Editing an antibody Fv against an acyl carrier protein

The target is an acyl carrier protein from Streptosporangium.

Target sequence: MELNERVTETVIRLLADVLPGGMDLTPQSSLREHGLDSISAVRVWFELQREFSLDLPVEKLGECANPAQLAACVIEELDGAPEGGPHGEPREGHSQPT

Starting heavy chain (HC) and light chain (LC), each numbered sequentially: VH: QVQLQESGAELVRPGASVKLSCKASGYTSAFSTMNWVKQRPGQGLEWIGNINPETGIINYNQKFKDKATLTVDKSSNTAYIQLSSPTSEDSAVYYCTRDEQVHTYWGQGTTLTVSA VL: DIQLTQSPALMSASPGEKVTMTCSASSSVIDVYWYQQKPRSSPKPWIYLTSKLESGVPARFSGSGSGTSYSLTISSMEAEDAATYYCQQHYKGTSTFGGGTKLELK

Predicted starting complex, target first:
Amino acid sequence: MELNERVTETVIRLLADVLPGGMDLTPQSSLREHGLDSISAVRVWFELQREFSLDLPVEKLGECANPAQLAACVIEELDGAPEGGPHGEPREGHSQPT
Amino acid sequence: QVQLQESGAELVRPGASVKLSCKASGYTSAFSTMNWVKQRPGQGLEWIGNINPETGIINYNQKFKDKATLTVDKSSNTAYIQLSSPTSEDSAVYYCTRDEQVHTYWGQGTTLTVSA
Amino acid sequence: DIQLTQSPALMSASPGEKVTMTCSASSSVIDVYWYQQKPRSSPKPWIYLTSKLESGVPARFSGSGSGTSYSLTISSMEAEDAATYYCQQHYKGTSTFGGGTKLELK
Repeated sequence: MELNERVTETVIRLLADVLPGGMDLTPQSSLREHGLDSISAVRVWFELQREFSLDLPVEKLGECANPAQLAACVIEELDGAPEGGPHGEPREGHSQPT
Repeated sequence: QVQLQESGAELVRPGASVKLSCKASGYTSAFSTMNWVKQRPGQGLEWIGNINPETGIINYNQKFKDKATLTVDKSSNTAYIQLSSPTSEDSAVYYCTRDEQVHTYWGQGTTLTVSA
Repeated sequence: DIQLTQSPALMSASPGEKVTMTCSASSSVIDVYWYQQKPRSSPKPWIYLTSKLESGVPARFSGSGSGTSYSLTISSMEAEDAATYYCQQHYKGTSTFGGGTKLELK
């Protein structure tokens, strides 16, 4: 399974566990309209850090409007990780605003 | 650094109209919710419900769904709780709280007294 | 509709004693939050996500648990720890508090 697909599936699974009516989420579903709140967002944030062994900045939760954007944030942090990133330029830019 | 300013103490007769307010200031995120918590004298905390000021989505504790009505004025960043048909059982301190990421902020509490 | 039952409702401890109080859920929850409340004050956030201490909380406090069974422990009682402690859970937009444990200095 490709990394992007695995990350997106994990993000949607974690969100479905904490959201009212989360069983119908798609990568483009509005997190705000599905009732994401700060407590649930923090839960997903900790689970993502544990699942992918990364240090995801907590402030990025407020910037993500849908599961696809949250998955992109996770992928960007994985690409920027020192252990696996010998490419010579930092991966700091986040391409998806809220 | 959210600050919550609740309305002042109220003394009302049974059945009189009661609406308490909580104004938030400081940074708030789109995922934040405003919660209301009741505490009767010498008793524990009861979660009443919450409202997301951005979406208007409301959740109630089943016990309070016929007692409390939560609203928000987005332009003034103020949340309200209206209590229907107040009785002496509604005499309590009412706290507003706001969840911001890993932090929960509490107002100072508003004392409501419903004179028997 | 998840009920939280805290036990004991009232307890006392001398300085230096280990204190443990429990929070039991009527069905499995994801995590619990703990609050400390002293008289004439609003509750203070104390422990979040079951085991993480809020800023400024002394290291003698700890939280643990999973599923339906959670606890707050004070490794060595201090006089300032006398307070009422509440647990809270949050699940899919709604929340409940436990009934509280009043901890007194003996």

All structures here are predicted, and every binding outcome is inferred from them rather than measured.

The first trial makes HC S29A and HC T55N in the starting design, our initial template. HC Ser29 has no lasting target contact, while HC Thr55 rests against target Arg32. Checked in silico, the pair looks like a downgrade. HC Ala29 still makes no steady contact and HC Asn55 only grazes Arg32, so looser packing there may be the cost.

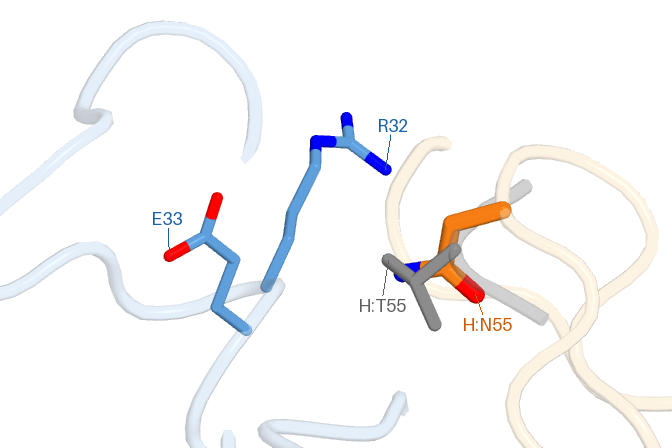
HC T55N near target Arg32 and Glu33, with the old side chain gray, the new one orange and target residues blue. Each close-up shows one of several predicted models, with close polar atoms joined by dashes; the discussion ignores those that don't recur across predictions.

Trial 2 pairs HC D99G with LC Y33S. HC Asp99 makes a backbone hydrogen bond to target Ser38 and packs against Ile39; LC Tyr33 brushes target Ile39 and Arg43. The variant likely ranks far below the template. No reliable pose emerges, perhaps because glycine loosens CDR-H3, though either edit could be responsible.

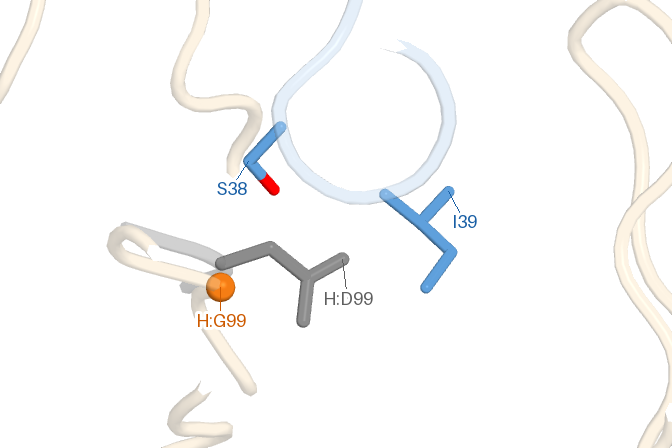
HC D99G beside target Ser38 and Ile39.

Trial 3 tries HC I57H and LC L49D, replacing side chains that touch target Glu33 and Phe46, respectively. This variant is predicted to engage less strongly than the template. HC His57 meets target Gly35 instead, and both LC Asp49 and LC Lys52 lose Phe46. A carboxylate is probably a poor partner for that aromatic ring.

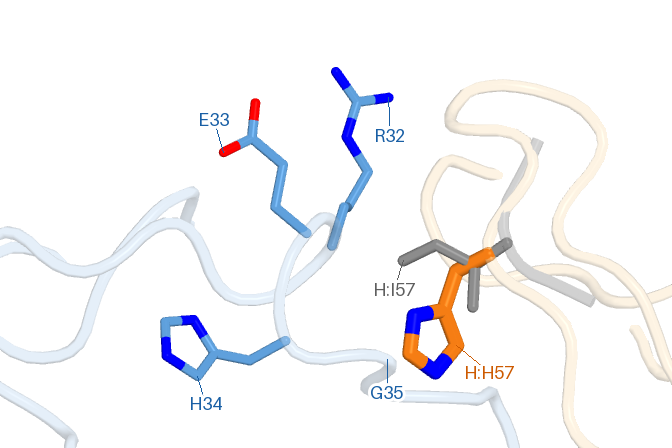
HC I57H with target Arg32, Glu33, His34 and Gly35.

Trial 4 combines HC Q101V and LC K92F. HC Gln101 touches target Val58, and LC Lys92 lies along target Leu19 and Pro20. The computed interface comes out far worse than the template's. There is no dependable pose to explain why, but adding hydrophobic residues near hydrophobic patches is apparently not enough.

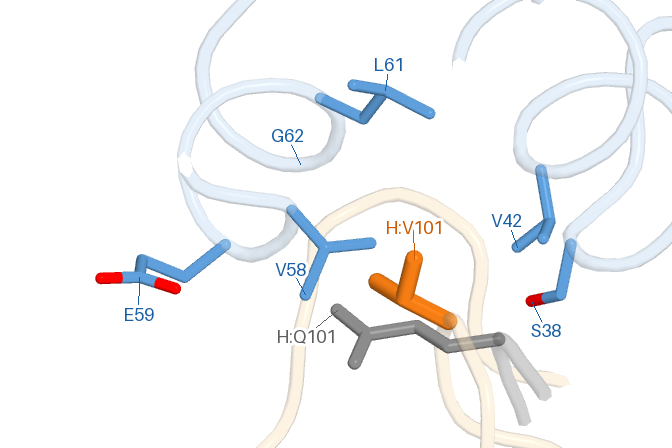
HC Q101V among target Ser38, Val42, Val58 and Leu61.

In trial 5, the edits are HC V102P and LC Y91K. HC Val102 sits against target Val42, while LC Tyr91 skims target Asp17 and Arg43. In silico, this looks like a large downgrade, and the binder's placement is uncertain. Proline may distort CDR-H3, or lysine may repel Arg43.

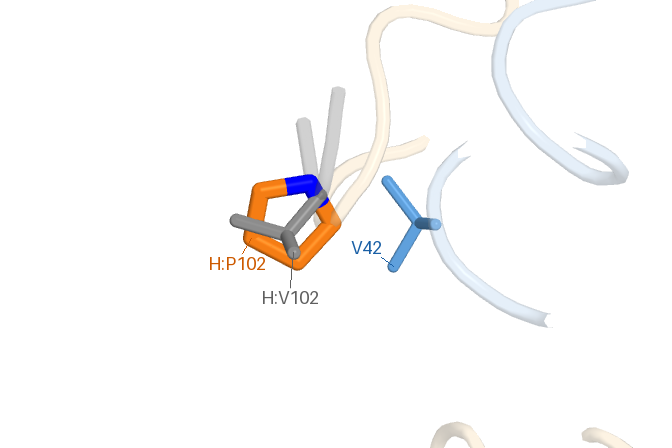
HC V102P next to target Val42.

Trial 6 changes CDR-L3 with LC H90D and LC Y91E. LC His90 hydrogen-bonds to target Asp37, touches Ile39 and makes a backbone hydrogen bond to Arg43; LC Tyr91 grazes target Asp17 and Arg43. The binder likely ranks far below the template. It finds no convincing pose, plausibly because the new acids would face the target's aspartates.

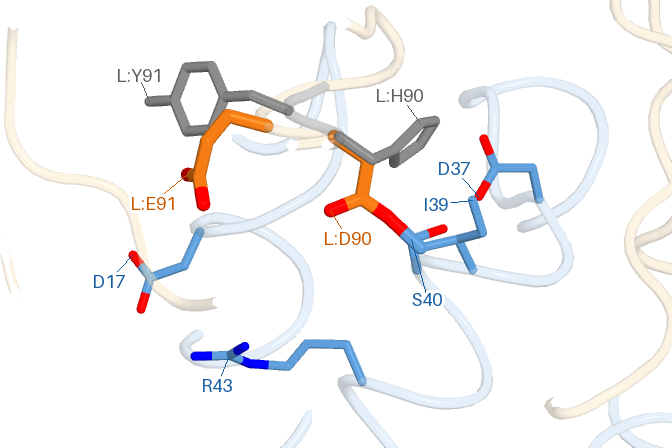
LC H90D and LC Y91E with target Asp17, Asp37, Ile39 and Arg43.

Trial 7 introduces HC F31W and LC H90W. HC Phe31 nestles among target Leu31, Leu36, Asp37, Leu61 and Gly62, its backbone bonded to that of Ser38. LC His90 meets target Asp37, Ile39 and Arg43. Predicted engagement is far weaker than the template's, with no trustworthy pose. Tryptophan may be too bulky at one or both sites.

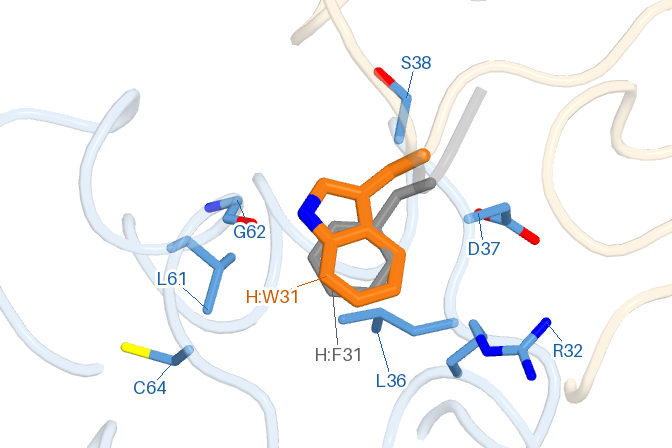
HC F31W among target Leu36, Asp37, Ser38 and Gly62.

Trial 8 makes HC T55S and HC Q101W, where the old residues touch target Arg32 and Val58, respectively. The modelled interface is likely better than the template's. HC Ser55 keeps Arg32, while HC Trp101 spreads across target Ala41, Val42, Val58, Leu61 and Gly62 and makes a backbone hydrogen bond to Ser38. Covering that nonpolar patch with a broad ring probably helps, although the edits are not separated. Both enter the template.

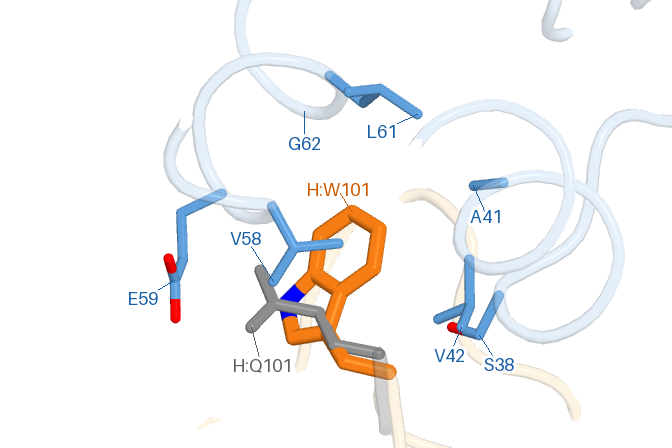
HC Q101W with target Ser38, Ala41, Val42, Val58 and Leu61.

Trial 9 pairs HC E54D with LC K92R. HC Glu54 only brushes target Arg32, and LC Lys92 lies on target Leu19 and Pro20. Checked in silico, it looks like a wash, so the template stays. HC Asp54 gains a salt bridge and a backbone hydrogen bond with Arg32. LC Arg92 bonds to the target backbone at Ala16, Asp17 and Leu19 but leaves Pro20. The new polar contacts may only repay the cost of shedding water.

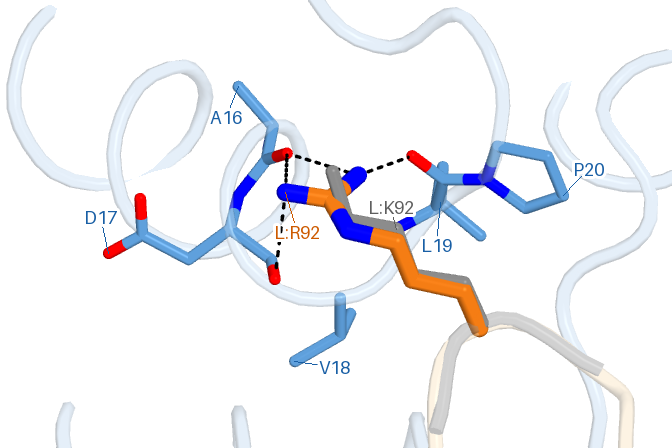
LC K92R alongside target Ala16 through Pro20.

Trial 10 tries HC F31S and HC W101E. HC Phe31 now packs against target Leu36, Asp37 and Gly62, and HC Trp101 covers the patch around target Val58. The binder likely ranks far below the template, and its pose is unresolved. Removing both rings probably strips away central packing, while glutamate puts charge on a nonpolar surface.

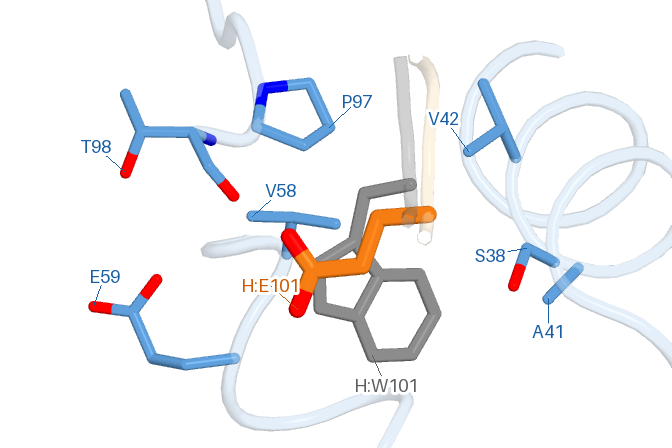
HC W101E near target Ala41, Val42, Val58 and Glu59.

Trial 11 combines HC E54D, HC W101R and LC I30V. The old residues respectively graze target Arg32, cover the Val58 patch and lean on Arg43. The variant is expected to engage less strongly than the template. HC Asp54 forms its salt bridge and LC Val30 keeps Arg43, but HC Arg101 retains only the backbone bond to target Ser38. Lost hydrophobic packing is the likeliest cause.

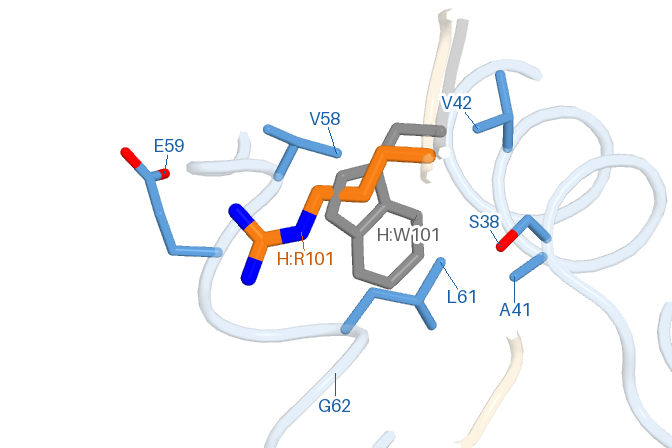
HC W101R with target Ser38, Val42, Val58 and Leu61.

Trial 12 makes HC F31Y and LC Y33S. HC Phe31 contacts target Leu36 through Ser38 and Gly62, while LC Tyr33 now rests on target Ile39. The computed interface is about equal to that of the template, which is kept. HC Tyr31 preserves the old contacts, and its additions include target Arg32 and a hydrogen bond to the Cys64 backbone; LC Ser33 loses Ile39. Gain and loss may cancel. Tolerance of LC Y33S here also casts suspicion on HC D99G in trial 2.

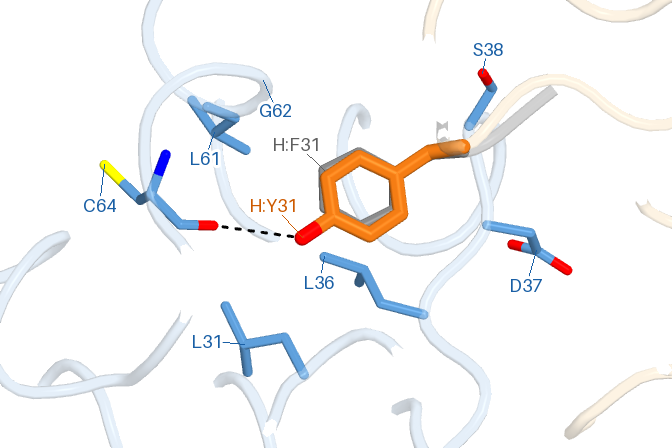
HC F31Y among target Leu36, Asp37, Ser38, Gly62 and Cys64.

Trial 13 joins HC V102L, at the contact with target Val42, to LC K92R, at the contact with target Leu19 and Pro20. In silico, this looks like an upgrade, and both edits carry forward. HC Leu102 keeps Val42 and reaches Ser95 in the target's tail. LC Arg92 bonds to the target backbone at Ala16 and Leu19, this time retaining Pro20. Since the arginine brought no net gain in trial 9's pairing, leucine or the combination may be what matters.

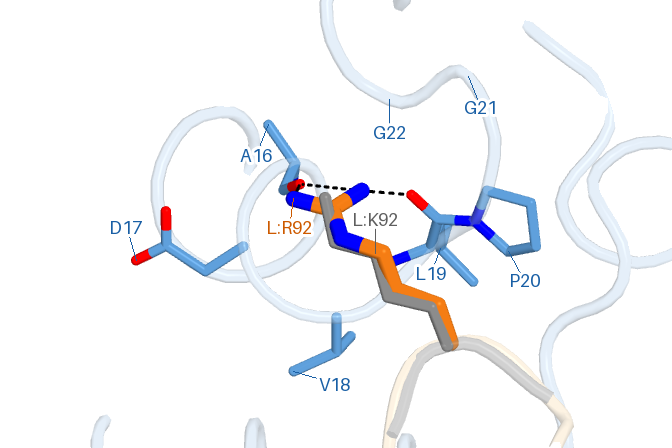
LC K92R beside target Ala16 through Gly22.

Trial 14 tries HC S32G and HC E54F, whose original residues just reach target Ser38 and Arg32, respectively. The binder likely ranks below the template. HC Phe54 packs against Arg32, HC Asn52 bonds to the backbone of target Leu36 and LC Leu49 gains target Val42, but HC Trp101 loses target Leu61. That loss or a floppier CDR-H1 could matter; the contacts give no clear answer.

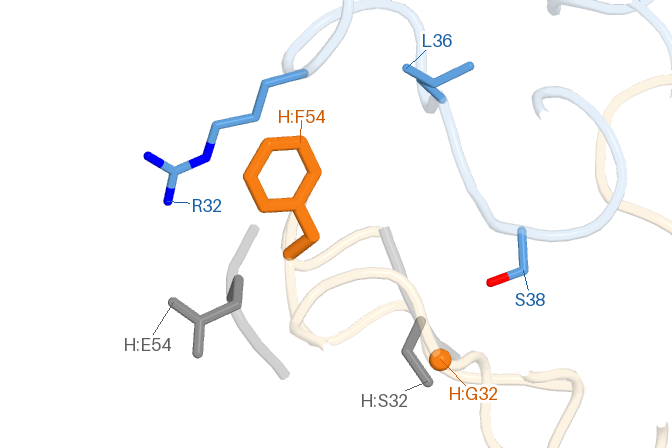
HC E54F and HC S32G with target Arg32, Leu36 and Ser38.

Trial 15 makes HC F31S, HC W101S and HC L102P. The old side chains respectively cover the surfaces around target Leu36, Val58 and Val42. Predicted engagement is weaker than the template's. The binder shifts, leaving the serines against target Asp37 and Ser38 and the proline hardly reaching Ile39. New polar contacts, including a salt bridge from HC Glu54 to target Arg32, apparently cannot replace the lost packing.

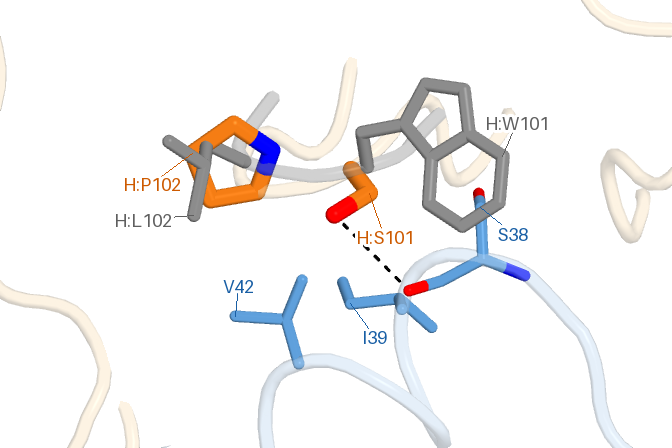
HC W101S and HC L102P near target Ser38, Ile39 and Val42, with the old binder overlaid on the new pose.

Trial 16 restores starting residues through HC S55T, HC W101Q and LC R92K. The outgoing residues touch target Arg32, the Val58 patch and the Leu19 region, respectively. The modelled interface is likely worse than the template's. HC Thr55 still meets Arg32, but HC Gln101 loses the patch and LC Lys92 lacks arginine's hydrogen bonds. Either loss could contribute.

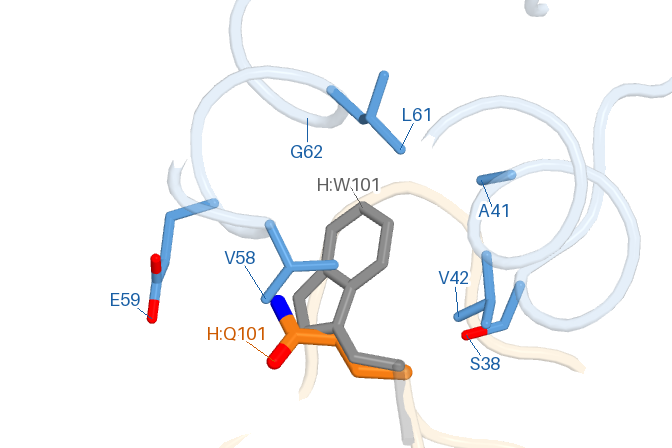
HC W101Q with target Ser38, Val42, Val58 and Leu61.

Trial 17 combines HC F31T, HC H103I and LC R92L. HC Phe31 contacts target Leu36 through Ser38 and Gly62, HC His103 skims target Pro97 and Thr98, and LC Arg92 holds target Ala16, Leu19 and Pro20. Checked in silico, this looks like a large downgrade. The pose moves, HC Thr31 bonds to the backbone of target Gly35, and the other new residues find no steady partner. Losing the ring and the arginine together probably unseats the binder.

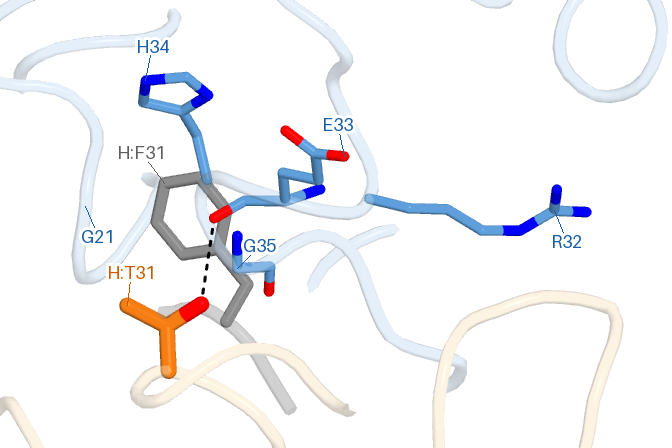
HC F31T near target Gly21 and Arg32 through Gly35, with the old binder overlaid on the new pose.

Trial 18 makes HC S29F, HC E54D and LC E54Q. HC Ser29 and LC Glu54 have no lasting contacts, and HC Glu54 grazes target Arg32. The binder likely ranks above the template, so all three edits are kept. HC Phe29 packs against target Ser38, HC Asp54 forms its salt bridge and backbone bond with Arg32, and LC Gln54 stays off the interface. That bridge also appeared in trial 9 without a net gain, so the new ring may contribute, but no edit is isolated.

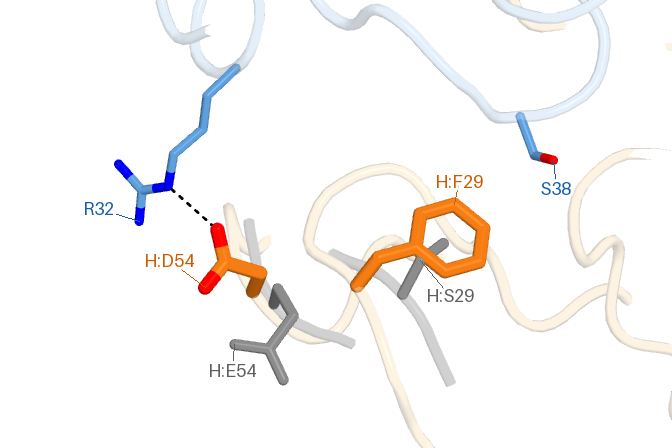
HC E54D and HC S29F with target Arg32 and Ser38.

This design is the best overall, with a confidently modelled interface and a predicted rank far above the start. It carries HC S29F, E54D, T55S, Q101W and V102L, plus LC E54Q and K92R.

Final sequence: VH: QVQLQESGAELVRPGASVKLSCKASGYTFAFSTMNWVKQRPGQGLEWIGNINPDSGIINYNQKFKDKATLTVDKSSNTAYIQLSSPTSEDSAVYYCTRDEWLHTYWGQGTTLTVSA VL: DIQLTQSPALMSASPGEKVTMTCSASSSVIDVYWYQQKPRSSPKPWIYLTSKLQSGVPARFSGSGSGTSYSLTISSMEAEDAATYYCQQHYRGTSTFGGGTKLELK

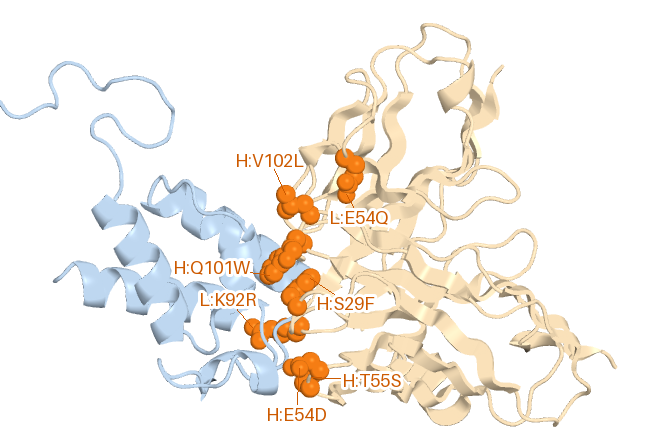
The final complex, with the target pale blue, the binder pale orange and side chains that differ from the start as orange spheres.

Against this target, the predictions favor an aromatic center: tryptophan at HC 101 over target Ala41, Val58, Leu61 and Gly62, and phenylalanine or perhaps tyrosine at HC 31 against target Leu36 and Asp37. Both positions also make backbone hydrogen bonds to target Ser38. Beside them, the favored design places HC Leu102 on target Val42, HC Phe29 on target Ser38 and HC Asp99 on target Ile39.

Around that center, the models favor matched chemistry. HC Asp54 and LC Asp31 pair with target Arg32 and Arg43, LC His90 bonds to target Asp37, LC Arg92 reaches the target backbone near Leu19, and LC Leu49 covers target Phe46. Because the edits came in groups, each preference is an inference. The predictions argue against small or charged replacements for the central rings, glycine or proline at the CDR-H3 positions tried, and acids facing target Phe46 or Asp37. Above all, they disfavor trading hydrophobic packing for extra polar contacts.